Substitutions in a minibinder against a Rhodobacterales protein

The target is a putative transcriptional regulator from Rhodobacterales.

Target sequence: MSTNAKIDLVFSALADATRRDILMMLLEDDMAVTDVADPFDMSLAAISKHLMILTKAGLISQEKRGRVKWCKLEPDAMRDAAIWMQSFGQYDALNIDALEAYLETQDLSIDKPS

Starting binder sequence: SEKALKEREMRVLSNRMRFYLSELRFLLERVGEEDAERKERLFNRTEEILDAYYKAAENAKSAEARRAAIEGFDDFYEKVIEALKS

Here is the predicted structure of the unmutated complex.
């Protein structure tokens, strides 16, 4: 299986806001499948389809722990996609000097009614 | 109902704070800067200012003042990201 076929699955899986939200939830800790569904106003069947897409892309894995199915983030799955994006000499160069300068202009007097 | 509205708005703001700080941490880890203390100071300063906006919204004397603080919260973070990507 080529690296391009895996990268295609990763980008396709990431091209959905619900799936990105699921990944953000799993960033903190593993979650039972039913707990993943709780914050979304959609059926468990609809959430399960999202989880299948994430699993096929290798972004998460699902495993039984006793009678409960658990999801966990697979951090290595994005590595090839991240490397590919960086190979363009990319515009993700982040300007820490500009952030520092902006923060120095800020003060904490935004709560005034004292 | 005003109490319920405030509670919902503050809950949403709290969730936003968590997402914004998670995003900022992720971006700062990718900055080519080797000075971990500098990155930690910038993260903590951003968090401090976000918390000041949160507290301003929480302590606001009117719904209008609360929404202004919430708007300031979001506008501040947007400018943080704009500066990082400038």
């Amino acid at each position: 299986m080529s690296t391009n076929a895996k990268i295609d699955l990763v980008f396709s899986a990431l091209a959905d806001a619900t799936r990105r939200d699921i990944l953000m939830m799993l960033l903190e800790d593993d979650m039972a499948v039913t707990d993943v569904a709780d914050p979304f106003d959609m059926s468990l069947a609809a959430i399960s389809k999202h989880l299948m897409i994430l699993t096929k892309a290798g972004l998460i894995s699902q495993e039984k722990r006793g009678r409960v199915k658990w999801c966990k983030l697979e951090p290595d799955a994005m590595r090839d996609a991240a490397i590919w994006m960086q190979s363009f000499g990319q515009y993700d160069a982040l300007n820490i000097d500009a952030l520092e300068a902006y923060l120095e202009t800020q003060d904490l007097s935004i709560d005034k009614p004292s | 109902s005003e109490k319920a509205l405030k509670e919902r708005e503050m809950r949403v703001l709290s969730n936003r704070m968590r997402f914004y700080l998670s995003e900022l941490r992720f971006l700062l880890e990718r900055v080519g800067e080797e000075d971990a203390e500098r990155k930690e100071r910038l993260f903590n300063r951003t968090e401090e200012i976000l918390d000041a906006y949160y507290k301003a919204a929480e302590n606001a004397k009117s719904a209008e003042a609360r929404r202004a603080a919430i708007e300031g919260f979001d506008d501040f973070y947007e400018k943080v990201i704009e500066a990082l990507k400038s």

All structures and binding effects described here are computed predictions, not measurements.

The first mutant of the binder has lysine in place of Leu42, which touches target Ile96, Leu99, Glu100 and Leu103, and leucine in place of Val80, which touches target Leu99 and Tyr102. Predicted binding is unchanged, although Lys42 adds a salt bridge to target Glu100 and Leu80 reaches target Leu103. Only improvements are carried forward, so the starting design remains the running best.

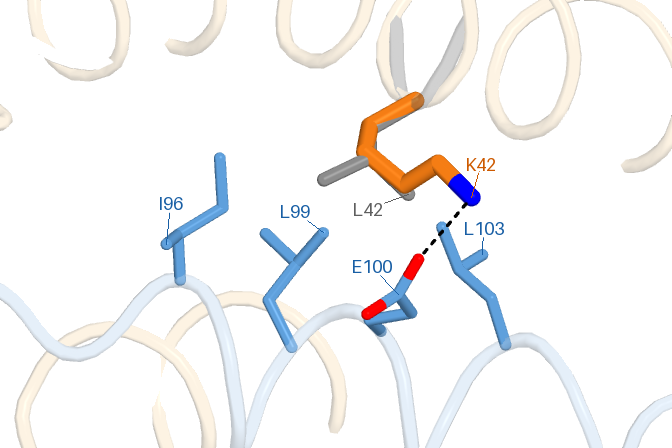
Lysine (orange) in place of binder Leu42 (gray), with target Ile96, Leu99, Glu100 and Leu103 (blue). These views use one predicted model apiece and draw its polar contacts as dashes; a bond that most other predictions lack is treated as absent in the text.

Valine next replaces the peripheral Leu28, arginine replaces Ala56 beside target Asp111, and serine replaces Val80. The combination is predicted to be tolerated. Arg56 pairs with target Asp111, perhaps offsetting lost packing against target Leu99.

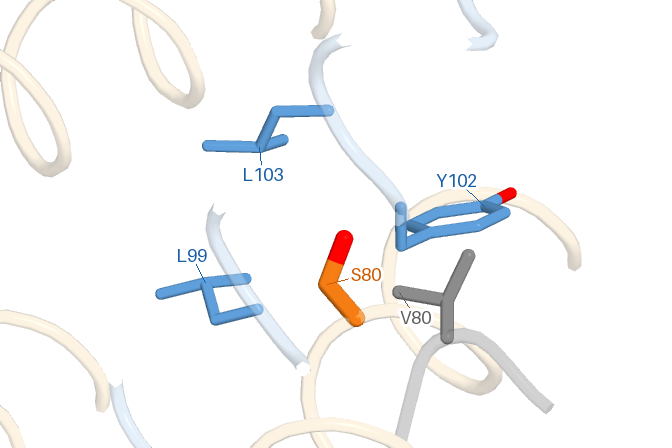
Serine in place of Val80, with target Leu99, Tyr102 and Leu103.

Another mutant has leucine in place of Ile49, which meets target Gln106, phenylalanine in place of Tyr53, which meets target Ile110, and serine in place of the noncontacting Ala68. The modelled interaction holds steady. Both contacts survive these conservative changes, and Leu49 also reaches target Leu108.

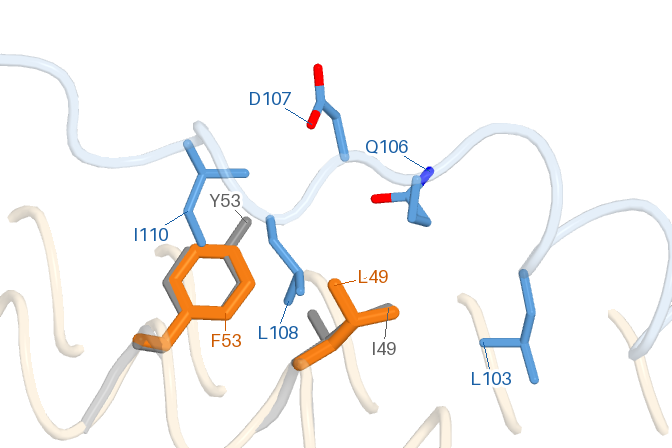
Leucine and phenylalanine in place of Ile49 and Tyr53, with target Gln106, Leu108 and Ile110.

Serine replaces Leu28, while alanines replace Arg45, which contacts target Leu103 and the Gln106 backbone, and Lys79, which lies against target Tyr102. Predicted binding stays about level. Ala79 keeps its contact but Ala45 loses the backbone hydrogen bond, suggesting that neither long side chain is essential here.

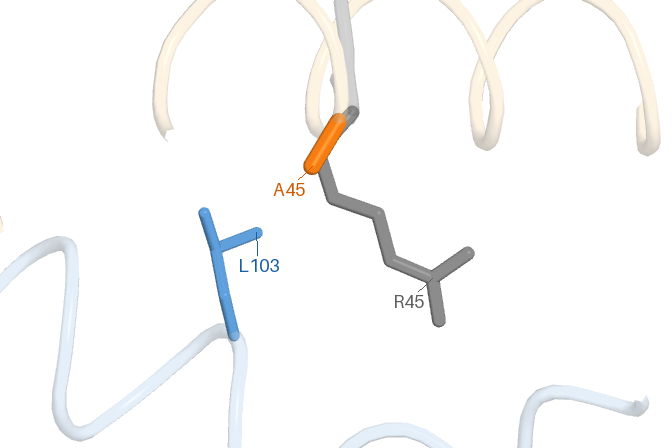
Alanine in place of Arg45, with target Leu103.

Methionines replace Leu27, beside target Leu94, and Leu28, while threonine replaces Glu48, beside target Leu108. These substitutions are predicted to be tolerated. Met28 settles against target Ile96 and Leu99, but the extra packing brings no evident benefit.

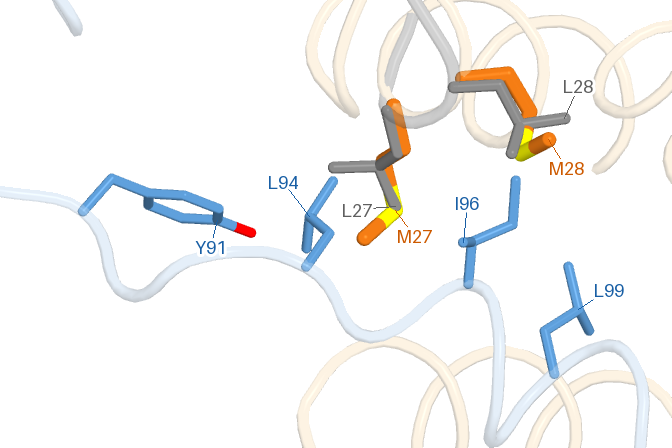
Methionines in place of binder Leu27 and Leu28, with target Leu94, Ile96 and Leu99.

Leucine replaces Lys39, which grazes target Ile96, and tyrosine replaces the noncontacting Ala69. Predicted binding is unchanged. Leu39 rests on target Ile96 and Tyr69 on target Ile110 through Lys112, gains possibly cancelled as other binder residues release target Leu94 and Ile96.

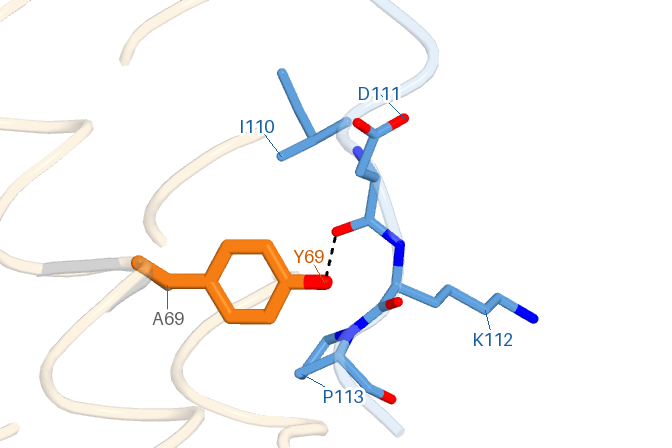
Tyrosine in place of Ala69, with target Ile110, Asp111 and Lys112.

The next mutant has threonine in place of Phe26 and leucine in place of Arg30, neither previously in steady contact, plus phenylalanine in place of Ala83, which touches target Ala98. Predicted binding is improved, and this becomes the running best. Binder Thr26 and Ser22 hydrogen-bond to target Arg79, with binder Arg25 packed against it. Leu30 meets target Ile83 and Gln86, and Phe83 reaches target Tyr102. Hydroxyl groups suit the hydrogen-bond donors of arginine, which may explain the gain, though no substitution is tested alone.

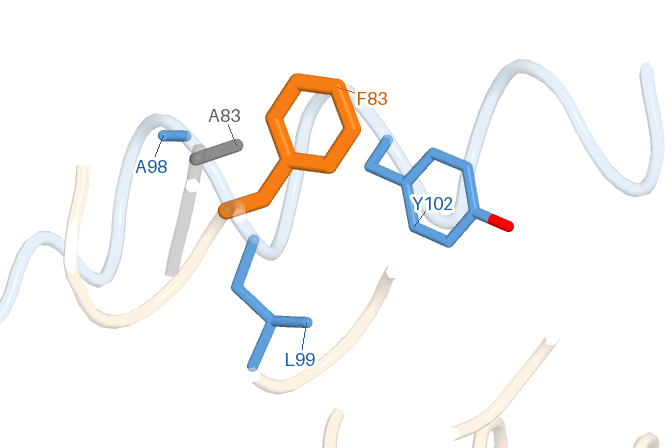
Phenylalanine in place of Ala83, with target Ala98, Leu99 and Tyr102.

Glutamate then replaces Phe19, which touches target Leu27 and Pro75, tyrosine replaces the new Leu30, and proline replaces Glu33, which touches target Ile96. The modelled interaction gets weaker. Tyr30 exchanges target Ile83 for Tyr91, Pro33 makes no lasting contact, and binder Ser22 loses its bonds to target Arg79. Placing the charge of Glu19 against nonpolar residues is probably also costly.

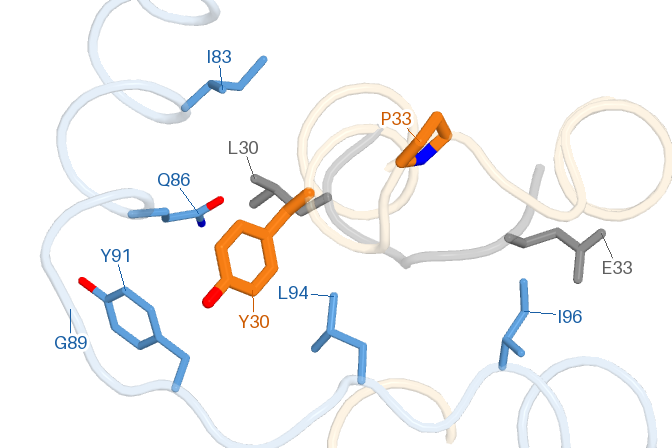
Tyrosine and proline in place of Leu30 and Glu33, with target Ile83, Gln86, Tyr91 and Ile96.

Glutamates replace Arg11, which pairs with target Asp29, and Arg18, which bonds to target Glu74 and the Leu73 backbone. Aspartate also replaces Glu29, beside target Ile83. Predicted binding is greatly reduced. Both arginine salt bridges vanish, and Glu11 sits near target Asp29 and Asp30. Charge reversal at this acidic patch probably outweighs a new bridge from binder Asp29 to target Arg79.

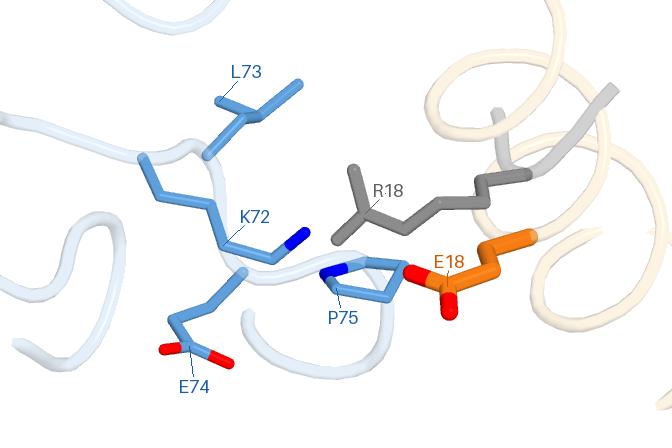
Glutamate in place of Arg18, with target Lys72, Leu73, Glu74 and Pro75.

Lysines replace Val12, against target Asp29, and Ser22, hydrogen-bonded to target Asp76 and Arg79, while glutamine replaces Ser86, loosely beside target Asn95. This mutant is expected to be a much weaker binder. The lysines form salt bridges with target Glu28 and Asp76, but position 22 no longer bonds to target Arg79. Complementary charge apparently cannot make up for the fit of a small polar residue.

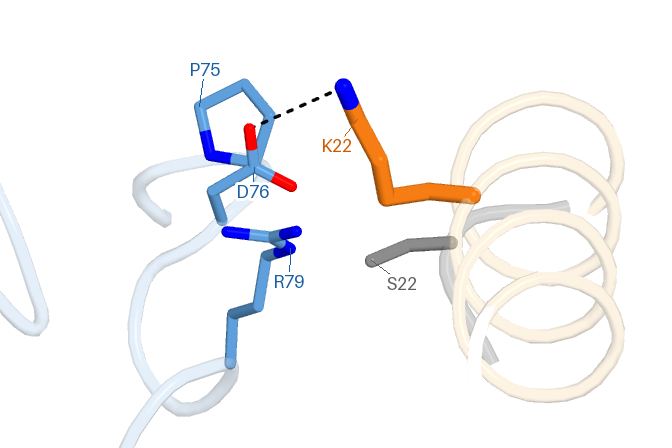
Lysine in place of Ser22, with target Pro75, Asp76 and Arg79.

Lysine in place of the noncontacting Met17 is combined with aspartate in place of Glu33, which touches target Ile96. The pair is predicted to be advantageous and joins the running best. Neither new residue steadily touches the target, so direct contacts do not explain the gain. Elsewhere, binder Ser22 adds a bond to the backbone of target Asp76.

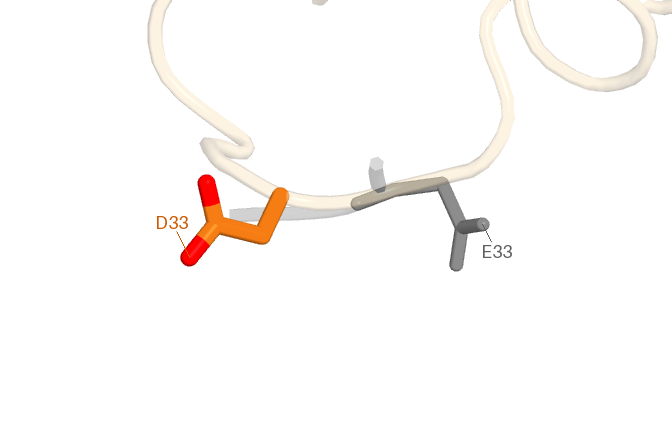
Aspartate in place of binder Glu33.

Serine replaces Arg25, against target Arg79, asparagine replaces Glu29, against target Ile83, and tryptophan replaces Phe76, against target Tyr102, Leu103 and Gln106. Together they are predicted to be damaging. Trp76 gains hydrogen bonds to target Tyr102 and Gln106, but the shorter Ser25 and Asn29 scarcely reach their partners, a plausible source of the loss.

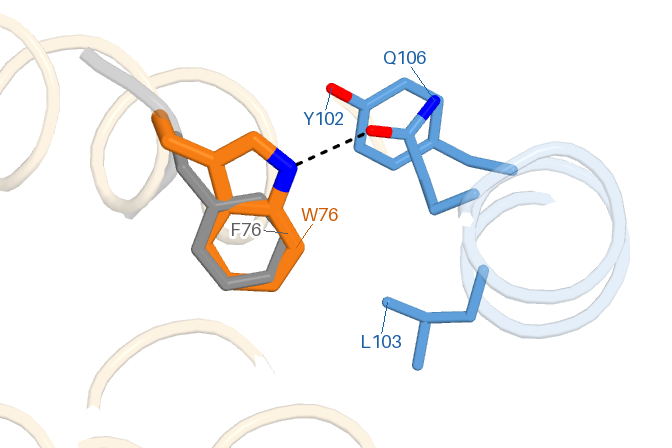
Tryptophan in place of Phe76, with target Tyr102, Leu103 and Gln106.

Valine replaces Glu34, now touching target Ile96, while glycine and alanine replace Lys79 and Phe83, both on target Tyr102. Predicted binding is unchanged. Gly79 nearly loses contact, but Val34 and Ala83 keep theirs. Tolerance of this return to alanine hints that the earlier gain owes more to binder Thr26 and Leu30 than to Phe83.

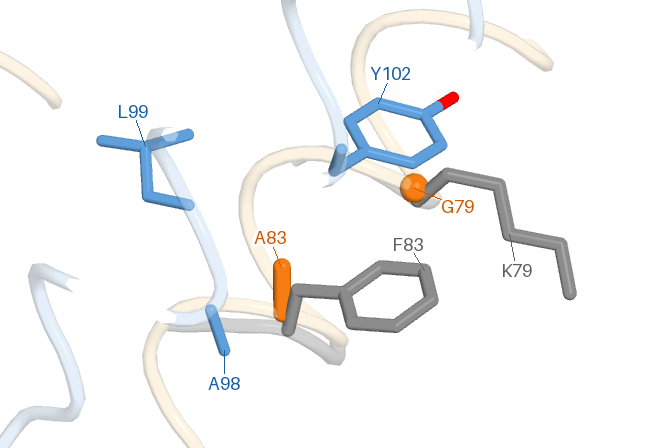
Alanine and glycine in place of Phe83 and Lys79, with target Ala98, Leu99 and Tyr102.

Leucine in place of Lys39, at the edge of target Ile96, returns with glycine and serine in place of the noncontacting Ser14 and Asp51. The modelled interaction gets stronger, and all three enter the running best. Leu39 covers target Ile96, while binder Leu42 exchanges that residue for target Leu99. Better hydrophobic packing may contribute, but Leu39 gives no gain in its earlier combination, so the cause is uncertain.

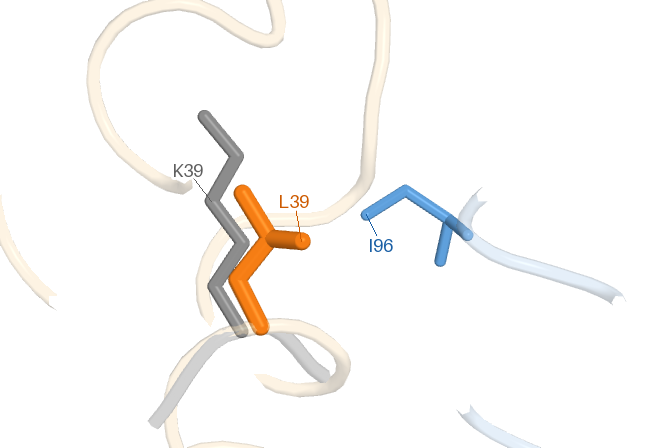
Leucine in place of Lys39, with target Ile96.

Aspartate replaces Arg18, the partner of target Glu74, glutamine replaces Thr26, bonded to target Arg79, and histidine replaces Phe76, on target Tyr102, Leu103 and Gln106. The set is predicted to be severely damaging. Asp18 hardly touches the target, binder positions 22 and 26 lose their bonds to target Arg79, and His76 retains only target Tyr102. Losses at several sites probably add up.

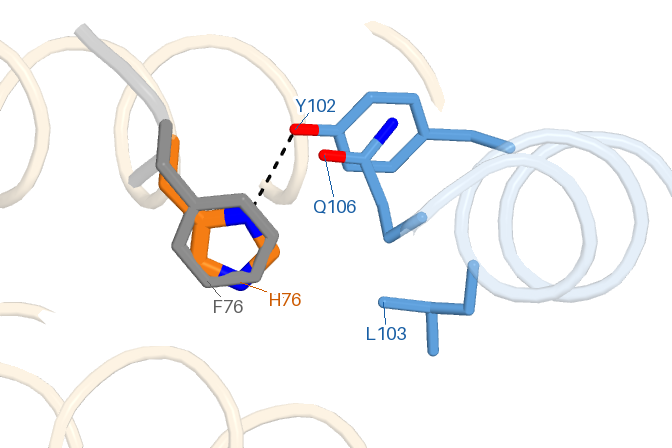
Histidine in place of Phe76, with target Tyr102, Leu103 and Gln106.

Aspartate replaces the now noncontacting Glu34, tyrosine replaces Leu42, on target Leu99, Glu100 and Leu103, and tryptophan replaces Phe83, on target Ala98 and Tyr102. The modelled interaction is about as strong as before. Both larger rings keep these contacts, and Tyr42 hydrogen-bonds to target Glu100, suggesting room for bulk but little reward for it.

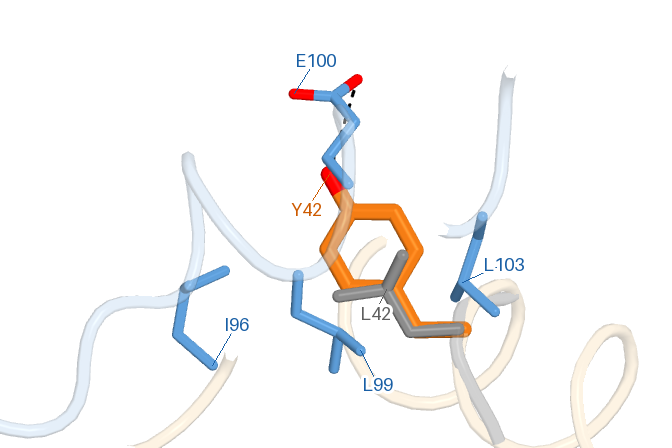
Tyrosine in place of Leu42, with target Ile96, Leu99, Glu100 and Leu103.

Asparagine replaces Thr26 at target Arg79, leucine replaces Phe83 at target Ala98 and Tyr102, and glutamine replaces Ser86, now hydrogen-bonded to target Asn95. Predicted binding is reduced. Asn26 still bonds to target Arg79, but binder Ser22 no longer does. Leu83 also releases target Ala98 and Gln86 loses its bonds, so the cost may be shared.

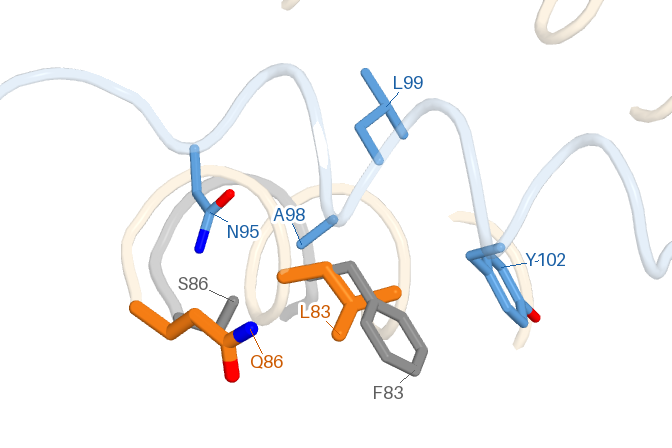
Leucine and glutamine in place of Phe83 and Ser86, with target Asn95, Ala98 and Tyr102.

Aspartate replaces Thr26 at target Arg79, leucine replaces Arg45, bonded to the target Gln106 backbone, and asparagine replaces Ser86 at target Asn95. A much weaker binder is expected. Asp26 forms a salt bridge with target Arg79, but this apparently cannot repay the hydrogen bonds lost at all three positions and at binder Ser22.

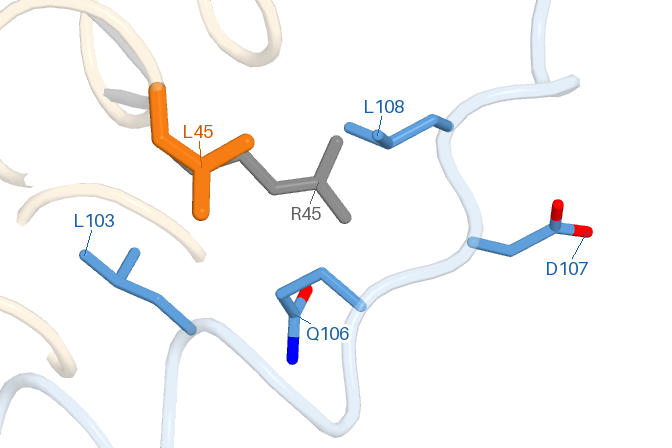
Leucine in place of Arg45, with target Leu103, Gln106 and Leu108.

Asparagine in place of Ser86, the partner of target Asn95, is then paired with lysine in place of Tyr53, which touches target Ile110. Predicted binding is unchanged, although both contacts largely disappear. The preceding loss therefore more likely arises at binder position 26 or 45, and the earlier tolerance of Ala45 points toward 26.

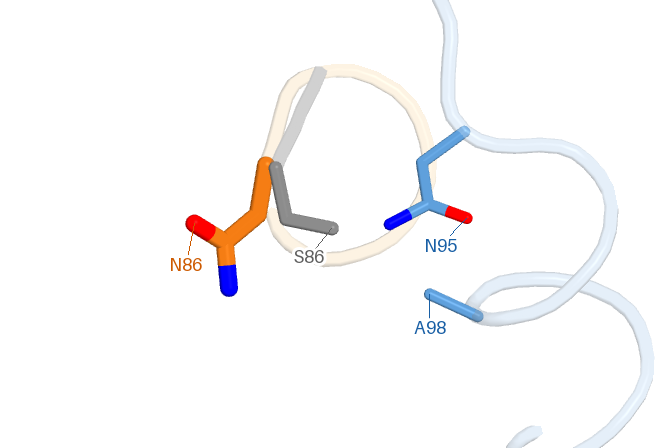
Asparagine in place of Ser86, with target Asn95 and Ala98.

The best design overall carries Gly14, Lys17, Thr26, Leu30, Asp33, Leu39, Ser51 and Phe83, and is expected to be a far stronger binder than the starting design.

Final binder sequence: SEKALKEREMRVLGNRKRFYLSELRTLLELVGDEDAERLERLFNRTEEILSAYYKAAENAKSAEARRAAIEGFDDFYEKVIEFLKS

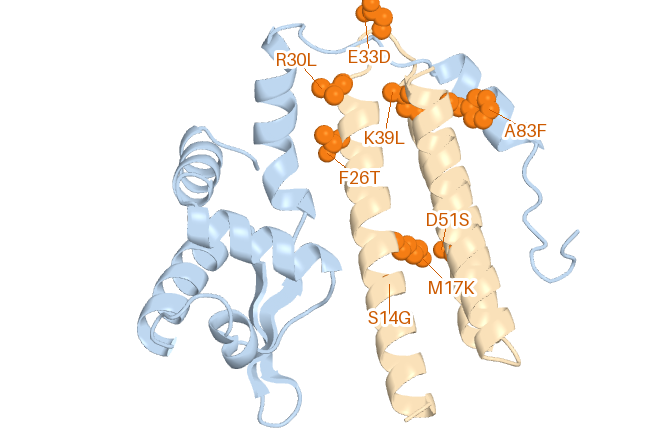
The final complex, with the target pale blue, the binder pale orange and side chains that differ from the start as orange spheres.

The predictions favor a binder whose first helix fits closely around target Arg79, since every mutant with reduced predicted binding loses some contact there. They favor small hydroxyl side chains at binder positions 22 and 26, long side chains at 25 and 29, and leucine at 30 against target Ile83. Arginines at binder positions 11 and 18 suit target Asp29 and Glu74, and a nonpolar ring at 19 suits target Leu27 and Pro75. Hydrophobic residues at binder positions 39, 42, 76 and 80 cover target Ile96, Leu99, Tyr102 and Leu103, a surface that accepts varied side chains from binder positions 42, 79, 80 and 83.

Although inferred from combined substitutions, the changes to avoid are acidic residues at binder positions 11, 18, 19 and 26, and larger side chains at 22 and 26, even where they offer a new salt bridge.